Engineer: What surface does this 68-residue minibinder cover? Its target is a dinitrogenase iron-molybdenum cofactor biosynthesis domain-containing protein.

Target: MKIAVSATASDLDALVDPRFGRAPYFIIVDPDSMQFETMENSSGSAPGGTGISVAQAIVGKGVQAVLTGSCGPNAYEVLSVAGVQIIAGVSGTVRDAILSFKQGKLASTPAPDVPPHFGRTDELTSGH

Starting binder: SMNFSPREFRRARAMAIVYIVFEANGIDIKKNKQLRRNYADMKKYYRYFKKEYPEEMAAYEKGEGDED

Here is the predicted structure of the unmutated complex.
Amino acid sequence: MKIAVSATASDLDALVDPRFGRAPYFIIVDPDSMQFETMENSSGSAPGGTGISVAQAIVGKGVQAVLTGSCGPNAYEVLSVAGVQIIAGVSGTVRDAILSFKQGKLASTPAPDVPPHFGRTDELTSGH
Amino acid sequence: SMNFSPREFRRARAMAIVYIVFEANGIDIKKNKQLRRNYADMKKYYRYFKKEYPEEMAAYEKGEGDED
């Protein structure tokens, strides 16, 4: 089993990055062995779309879950279609996030994050 | 000019995008266990969104999708 964590740097003591598509790194880790690799997110500085290309790269790594700060609605749906569990609202170090995941303390994030005041469906219709 | 609920629309659109992005990168969707169960729906929604939103779908074919 492998999971991905959005990260501000390339090691387990880095902070979880608050942005799925713009995080400079993803830590791809087996939470049982703690063996990990680092995936650089070269898309994070690109002018084009980043959340979907990052989601594709993550799916290509064969991960079962993603831990991140926030995940936009397009990236969320792409990961969901691929059967990848999405856990948003994660903070602290990558290491602590992995430990919390192992302990069953983190729950899958339902529907994309929207402000509670702005979570009505009229904002989710096609923009054009 | 869609009959989808907003949630259904987002999911159908996501299926079309996944189809485009994986095909554009030479990844055989039918060989991926996480994706293959949705392959028929992905093709259906790709055809729909390519017809109805051709410029948006073309942007994903070029790697120019939405930002997160």

Analyst: It covers two helical stretches and a glycine-rich loop. The binder's first helix lies across the target's hydrophobic Ile52, Val59, Val78 and Val81, with polar links to target Asn74 and Glu77, while its tail reaches the loop. All structures and outcomes here are computed predictions, not measurements.

Engineer: True or false: p.Phe9Asn + p.Ile17Trp + p.Val18Met strengthens binding.

Analyst: False; predicted binding gets weaker. In the first helix, Ile17 rests against target Ile52 and Val18 against target Val78 and Val81, while Phe9 has no steady partner. The variant cannot be placed reliably. Larger side chains may crowd this face, but the edits are not separated.

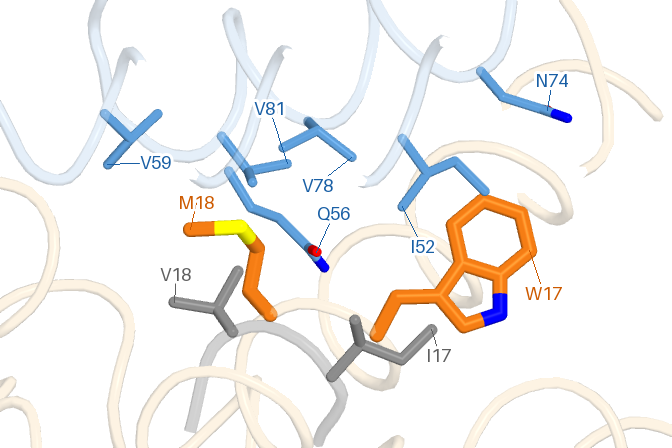
Edits p.Ile17Trp + p.Val18Met near target Ile52, Val78 and Val81, with old side chains gray, new ones orange and target residues blue. Each close-up shows one of several predicted models, with close polar atoms joined by dashes; the discussion ignores those that don't recur across predictions.

Engineer: I need a binder at least as good as the parent, the best design so far. Does p.Gln34Met clear that bar?

Analyst: Yes, it is predicted to surpass it and becomes the parent. This loop position only grazes target Val63 and Ala82 with either residue, which explains little. The binder shifts, however, bringing Arg11 against target Val81 and giving Asp66 a hydrogen bond to target Ser53.

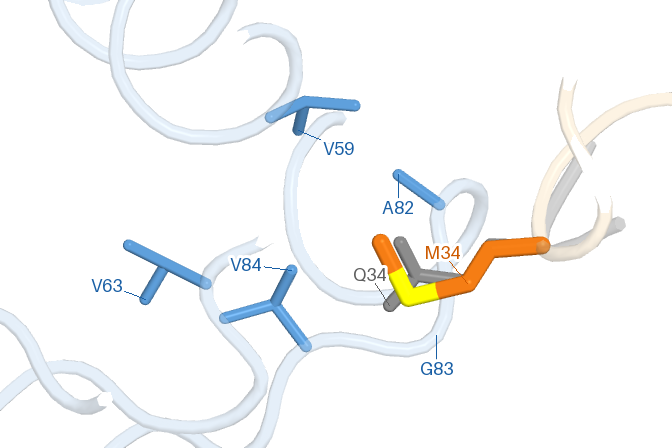
Edit p.Gln34Met near target Val63 and Ala82.

Engineer: After p.Phe9Ala + p.Met34Lys + p.Glu67Asp, does the binder attach better?

Analyst: No, it is expected to attach less well. The tail's Glu67 hydrogen-bonds to target Asn74 and the backbone of target Thr50 and Gly51; the variant has no dependable placement. Aspartate may be too short, though either other edit could be responsible.

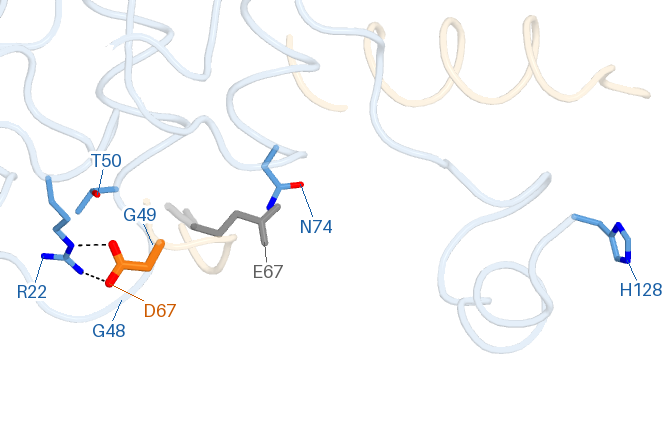
Edit p.Glu67Asp near target Thr50 and Asn74.

Engineer: How would you describe the impact of p.Pro6Tyr?

Analyst: Negative, the prediction suggests. Pro6, early in the first helix, skims target Pro116. Tyrosine settles against target Pro115, but Ala14 and Phe22 lose target Val78, so a peripheral gain may cost central packing.

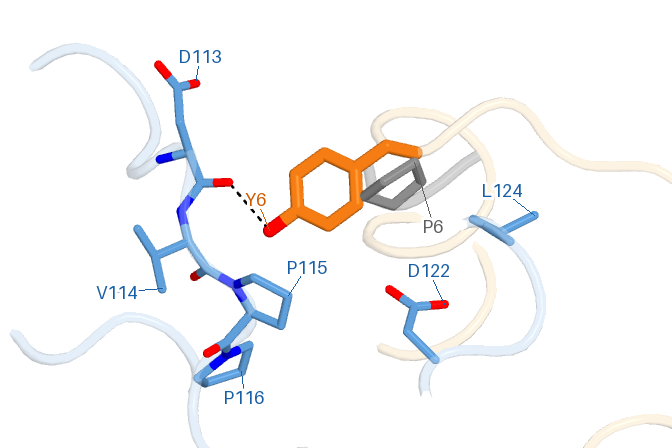
Edit p.Pro6Tyr near target Pro115 and Pro116.

Engineer: Evaluate p.Ala14Met + p.Asn25Gln + p.Ile27Leu against the parent.

Analyst: It probably underperforms. In the first helix, position 14 trades target Val78 for Val81, and position 25 keeps target Gln56. Loop position 27 loses target Gly60. The binder shifts and Arg13 loses its hydrogen bond to target Asn74, perhaps because methionine needs more room than alanine.

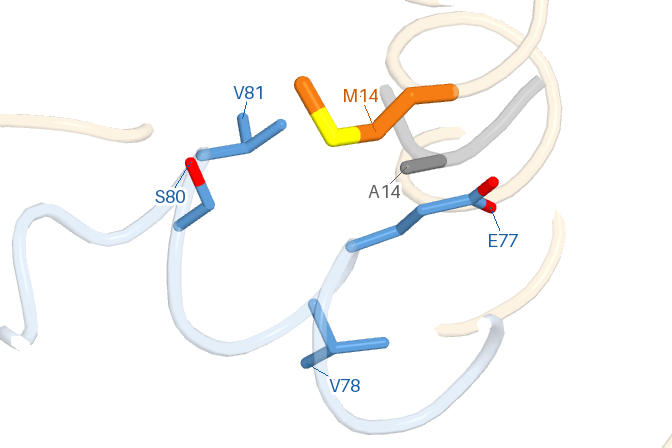
Edit p.Ala14Met near target Glu77, Val78 and Val81.

Engineer: Is binding worse or better with p.Arg11Tyr?

Analyst: Far worse, as modelled. Arg11 in the first helix leans on target Val81, and with tyrosine no convincing complex emerges. A rigid ring may not fit where a flexible chain does.

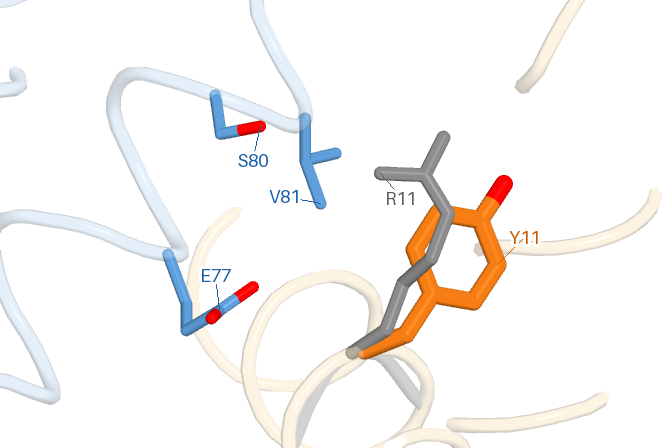
Edit p.Arg11Tyr, overlaid on the parent's pose, near target Glu77 and Val81.

Engineer: True or false: p.Arg10Gln strengthens binding.

Analyst: False; predicted binding weakens. Arg10 in the first helix forms a salt bridge with target Glu77 and a hydrogen bond to the backbone of target Pro112. Neutral glutamine still touches that glutamate but makes neither bond, suggesting that charge and reach matter.

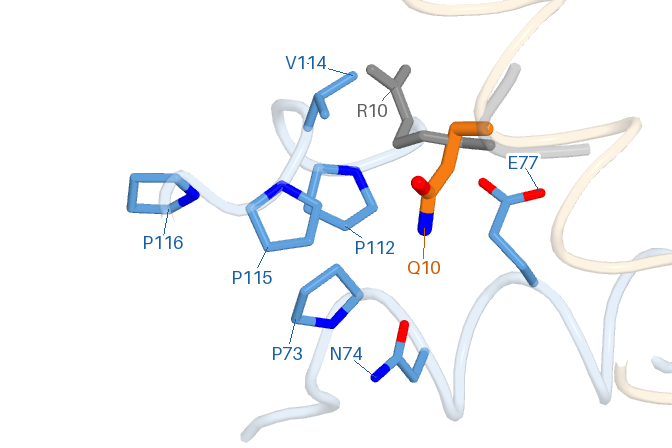
Edit p.Arg10Gln near target Glu77 and Pro112.

Engineer: Does p.Arg10Asn + p.Arg13Gln + p.Val18Met at least match the parent?

Analyst: No, it is predicted to fall far short. These first-helix positions hold target Glu77, Asn74 and Val78, respectively, and the variant finds no reliable pose. Removing both arginines plausibly strips away polar anchors, though methionine may contribute.

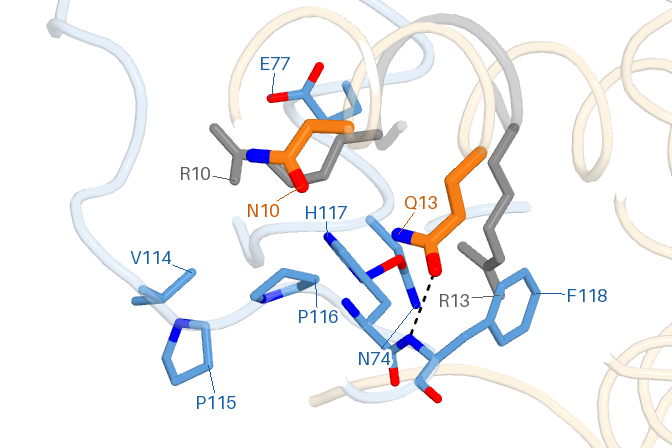
Edits p.Arg10Asn + p.Arg13Gln near target Asn74 and Glu77.

Engineer: Does the binder attach better after p.Arg7Asn + p.Met42Ile + p.Asp68Trp?

Analyst: No, about as before in the prediction, so the parent stays. Terminal Asp68 gives up a salt bridge with target Arg22, while tryptophan lies against target Cys71, Gly72, His117 and Phe118. Helical positions 7 and 42 hardly engage. Packing lost elsewhere may cancel the gains.

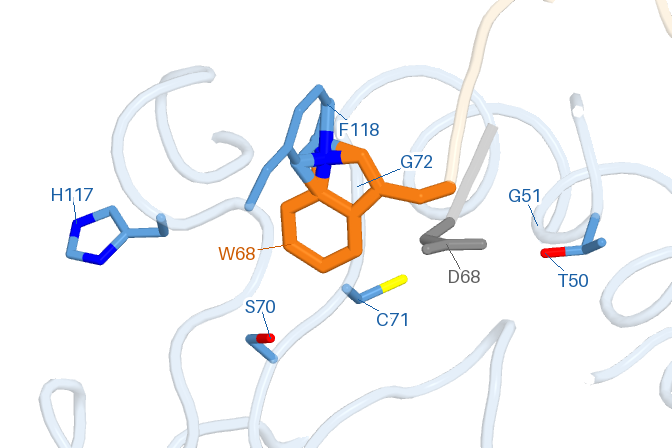
Edit p.Asp68Trp near target Cys71, Gly72, His117 and Phe118.

Engineer: What is the impact of p.Arg7Met + p.Ala14Gly + p.Met15Tyr?

Analyst: Negative, most likely. Within the first helix, Ala14 fits against target Glu77 and Val78, whereas glycine makes only glancing contact. Tyr15 keeps target Val81, and Met7 has no steady partner. Glycine may loosen both packing and helix, but this trial does not isolate it.

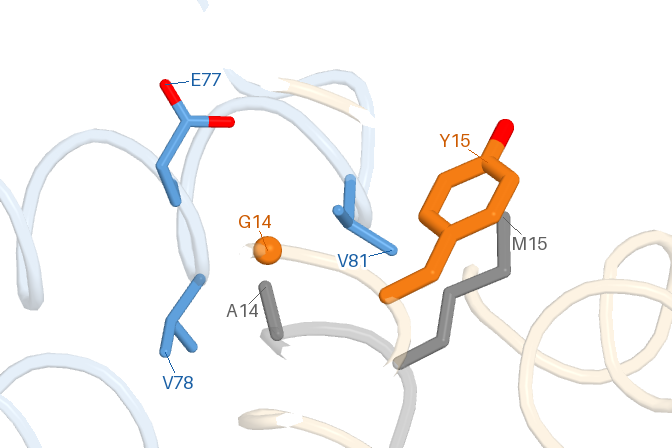
Edits p.Ala14Gly + p.Met15Tyr near target Glu77, Val78 and Val81.

Engineer: How does p.Phe9Leu compare with the parent?

Analyst: It probably underperforms. Neither side chain at this first-helix position contacts the target steadily, so the cause is unclear. The binder does shift, separating Phe22 from target Val78 and Asp66 from target Ser53.

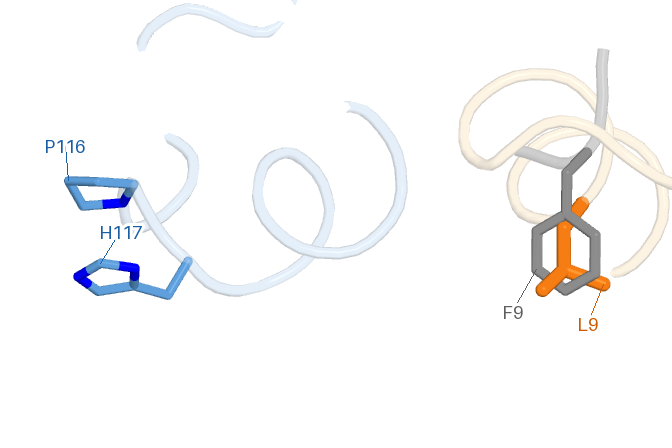
Edit p.Phe9Leu near target Pro116 and His117.

Engineer: Is binding worse or better with p.Glu56Pro?

Analyst: Worse, by prediction. Glu56 has no lasting target contact, yet the variant's placement becomes uncertain. Proline lacks a backbone amide hydrogen and may disrupt the third helix, where it sits.

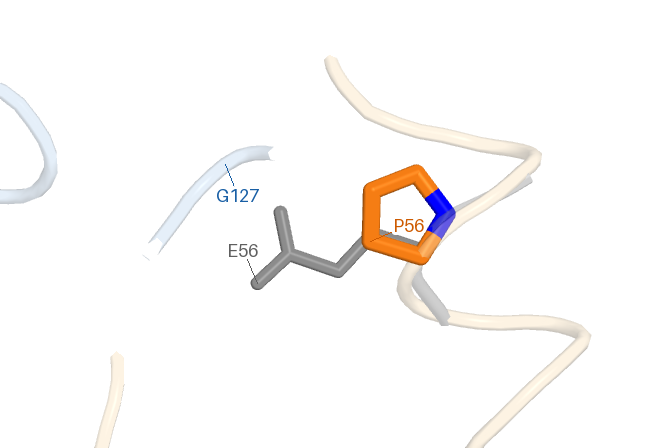
Edit p.Glu56Pro, overlaid on the parent's pose, near target Gly127.

Engineer: True or false: p.Met34Phe strengthens binding.

Analyst: False; modelled binding gets weaker. The ring presses against target Ala82 and Gly83, where methionine made only light contact from its loop. Meanwhile Ala14 loses target Val78 and Asp66 its bond to target Ser53, which may outweigh the closer local fit.

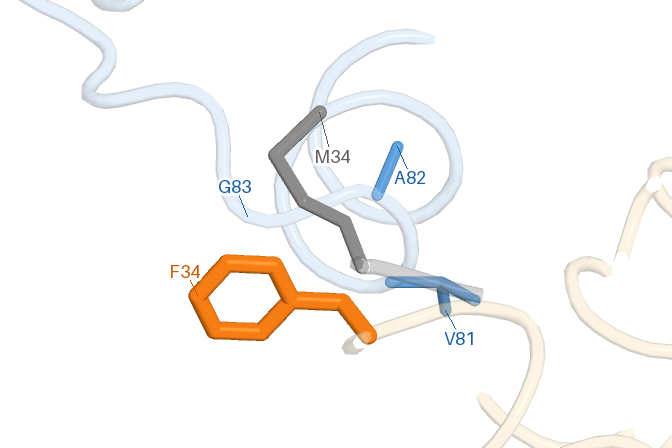
Edit p.Met34Phe near target Ala82 and Gly83, with the parent overlaid on the new pose.

Engineer: Does p.Asp66Thr clear the bar set by the parent?

Analyst: Yes, it is predicted to surpass it by far, and becomes the parent. In the tail, Asp66 lies along target Gly49 to Ile52 and hydrogen-bonds to target Gly51, Ile52 and Ser53. Threonine merely brushes target Gly49. The binder repositions, with Arg10 meeting target Pro73 and Asn74, and Arg11 forming a salt bridge with target Glu77. Aspartate's bonds may have held it in a less favorable arrangement.

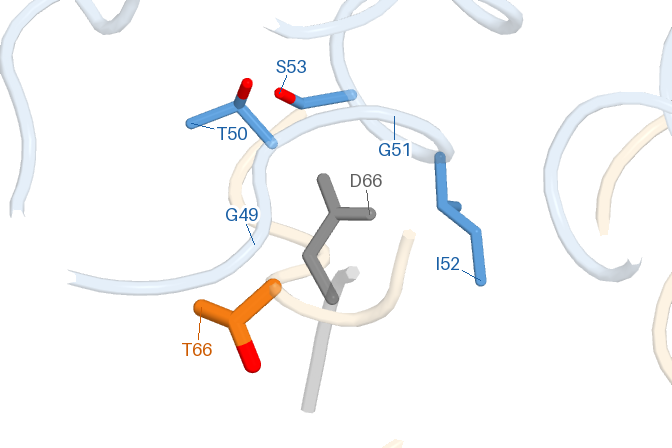
Edit p.Asp66Thr near target Gly49 through Ser53.

Engineer: After p.Glu67Gly, does the binder attach better?

Analyst: Yes, it is expected to attach better, and the edit is carried forward. Glu67 touched target Ile52 and hydrogen-bonded to target Asn74. Glycine instead bonds backbone to backbone with target Gly49, Gly51 and Ile52, while Asp68 gains bonds to the backbone of target Thr50 and Ala75. Glycine's flexibility probably lets the tail follow the loop closely.

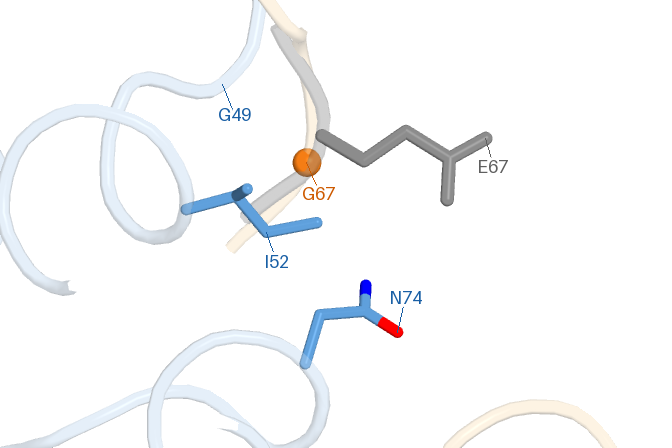
Edit p.Glu67Gly near target Gly49, Ile52 and Asn74.

Engineer: How would you describe the impact of p.Met15Leu + p.Phe22Ala + p.Met34Gln?

Analyst: Positive, most likely, making this the parent. In the first helix, Leu15 keeps target Val81, while Ala22 gives up phenylalanine's contacts with target Val59 and Ala82. Where Met34 barely engaged, the restored Gln34 hydrogen-bonds to target Gln64 and the backbone of target Val63 and Ala82. Its amide may suit the current pose better than the starting one, though no single edit can take the credit.

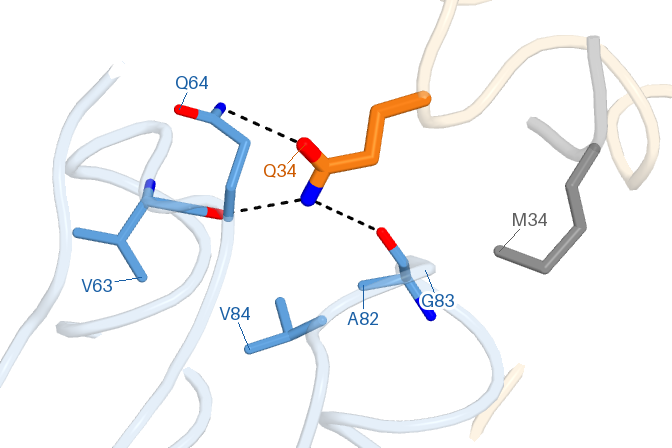
Edit p.Met34Gln near target Val63, Gln64 and Ala82, with the previous parent overlaid on the new pose.

Engineer: Evaluate p.Arg7Tyr against that parent.

Analyst: It probably matches it, and is not kept. Arg7 in the first helix has no steady partner, and tyrosine only skims target Glu77. Arg11 regains its salt bridge while Asp68 loses a backbone bond to target Gly72, possibly an even trade.

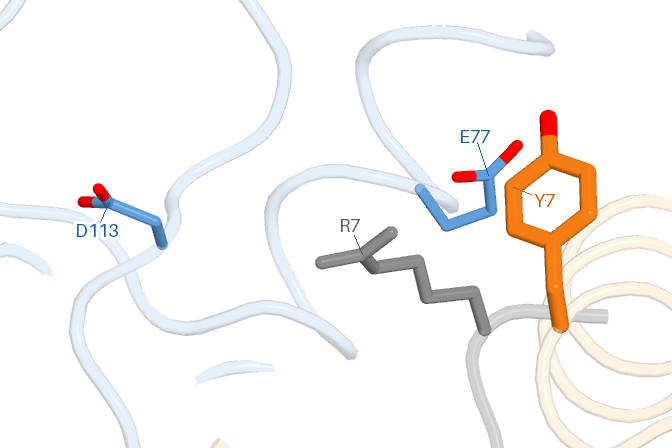
Edit p.Arg7Tyr near target Glu77 and Asp113.

Engineer: Is binding worse or better with p.Arg11Met?

Analyst: Worse, as computed. This first-helix side chain moves from target Val81 to target Glu77, whose charge methionine cannot complement. Asp68 also loses bonds to target Thr50, Gly72 and Ala75. Since tyrosine also fared worse, arginine's combination of flexibility and charge may matter.

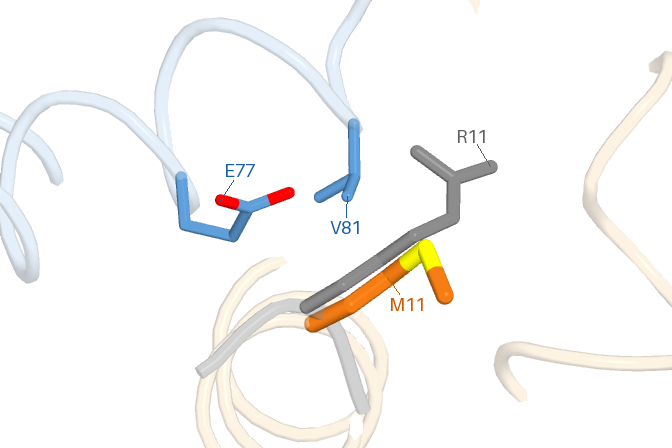
Edit p.Arg11Met near target Glu77 and Val81.

Engineer: True or false: p.Phe4Trp strengthens binding.

Analyst: False; predicted binding is essentially unchanged, and the parent stays. Phe4, in the opening loop, grazes target Thr125, Ser126 and His128, and tryptophan makes no lasting contact. There was apparently little to lose.

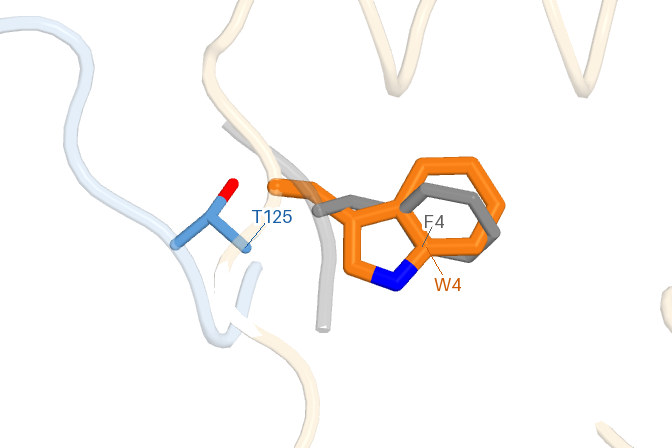
Edit p.Phe4Trp near target Thr125.

Engineer: Which design is best overall?

Analyst: The one carrying p.Met15Leu + p.Phe22Ala + p.Asp66Thr + p.Glu67Gly, with position 34 back to glutamine. It is predicted to bind far better than the start, through a confidently modelled interface.

Final binder: SMNFSPREFRRARALAIVYIVAEANGIDIKKNKQLRRNYADMKKYYRYFKKEYPEEMAAYEKGEGTGD

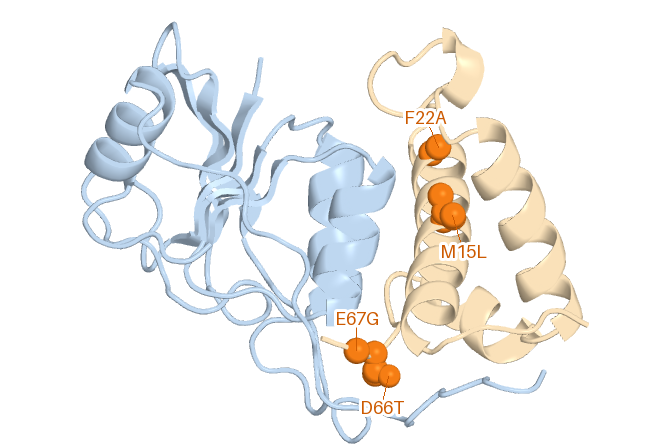
The final complex, with the target pale blue, the binder pale orange and side chains that differ from the start as orange spheres.

Engineer: What does this target want from a binder?

Analyst: The predictions favor a helix with small to medium hydrophobic side chains: Ala14, Leu15, Ile17, Val18 and Val21 covering target Ile52, Val59, Val78 and Val81. Leu35 and Tyr60 extend that cover to target Ala82 and around target Ile52. Arginines are favored at binder positions 10, 11 and 13, along target Pro73 to Val81.

At the edges, they favor hydrogen bonds to the target's backbone, from the amides of Gln34 and Asn38 and from Gly67 and Asp68 in the tail. Threonine in place of aspartate at position 66 gives the largest predicted gain.

They argue against replacing those arginines or putting proline in the third helix and, less certainly because the edits came in groups, against glycine at 14 or extra bulk at 14, 17 and 18. Aromatic rings at 6 and 34 are also disfavored, their new contacts coming with losses at target Val78.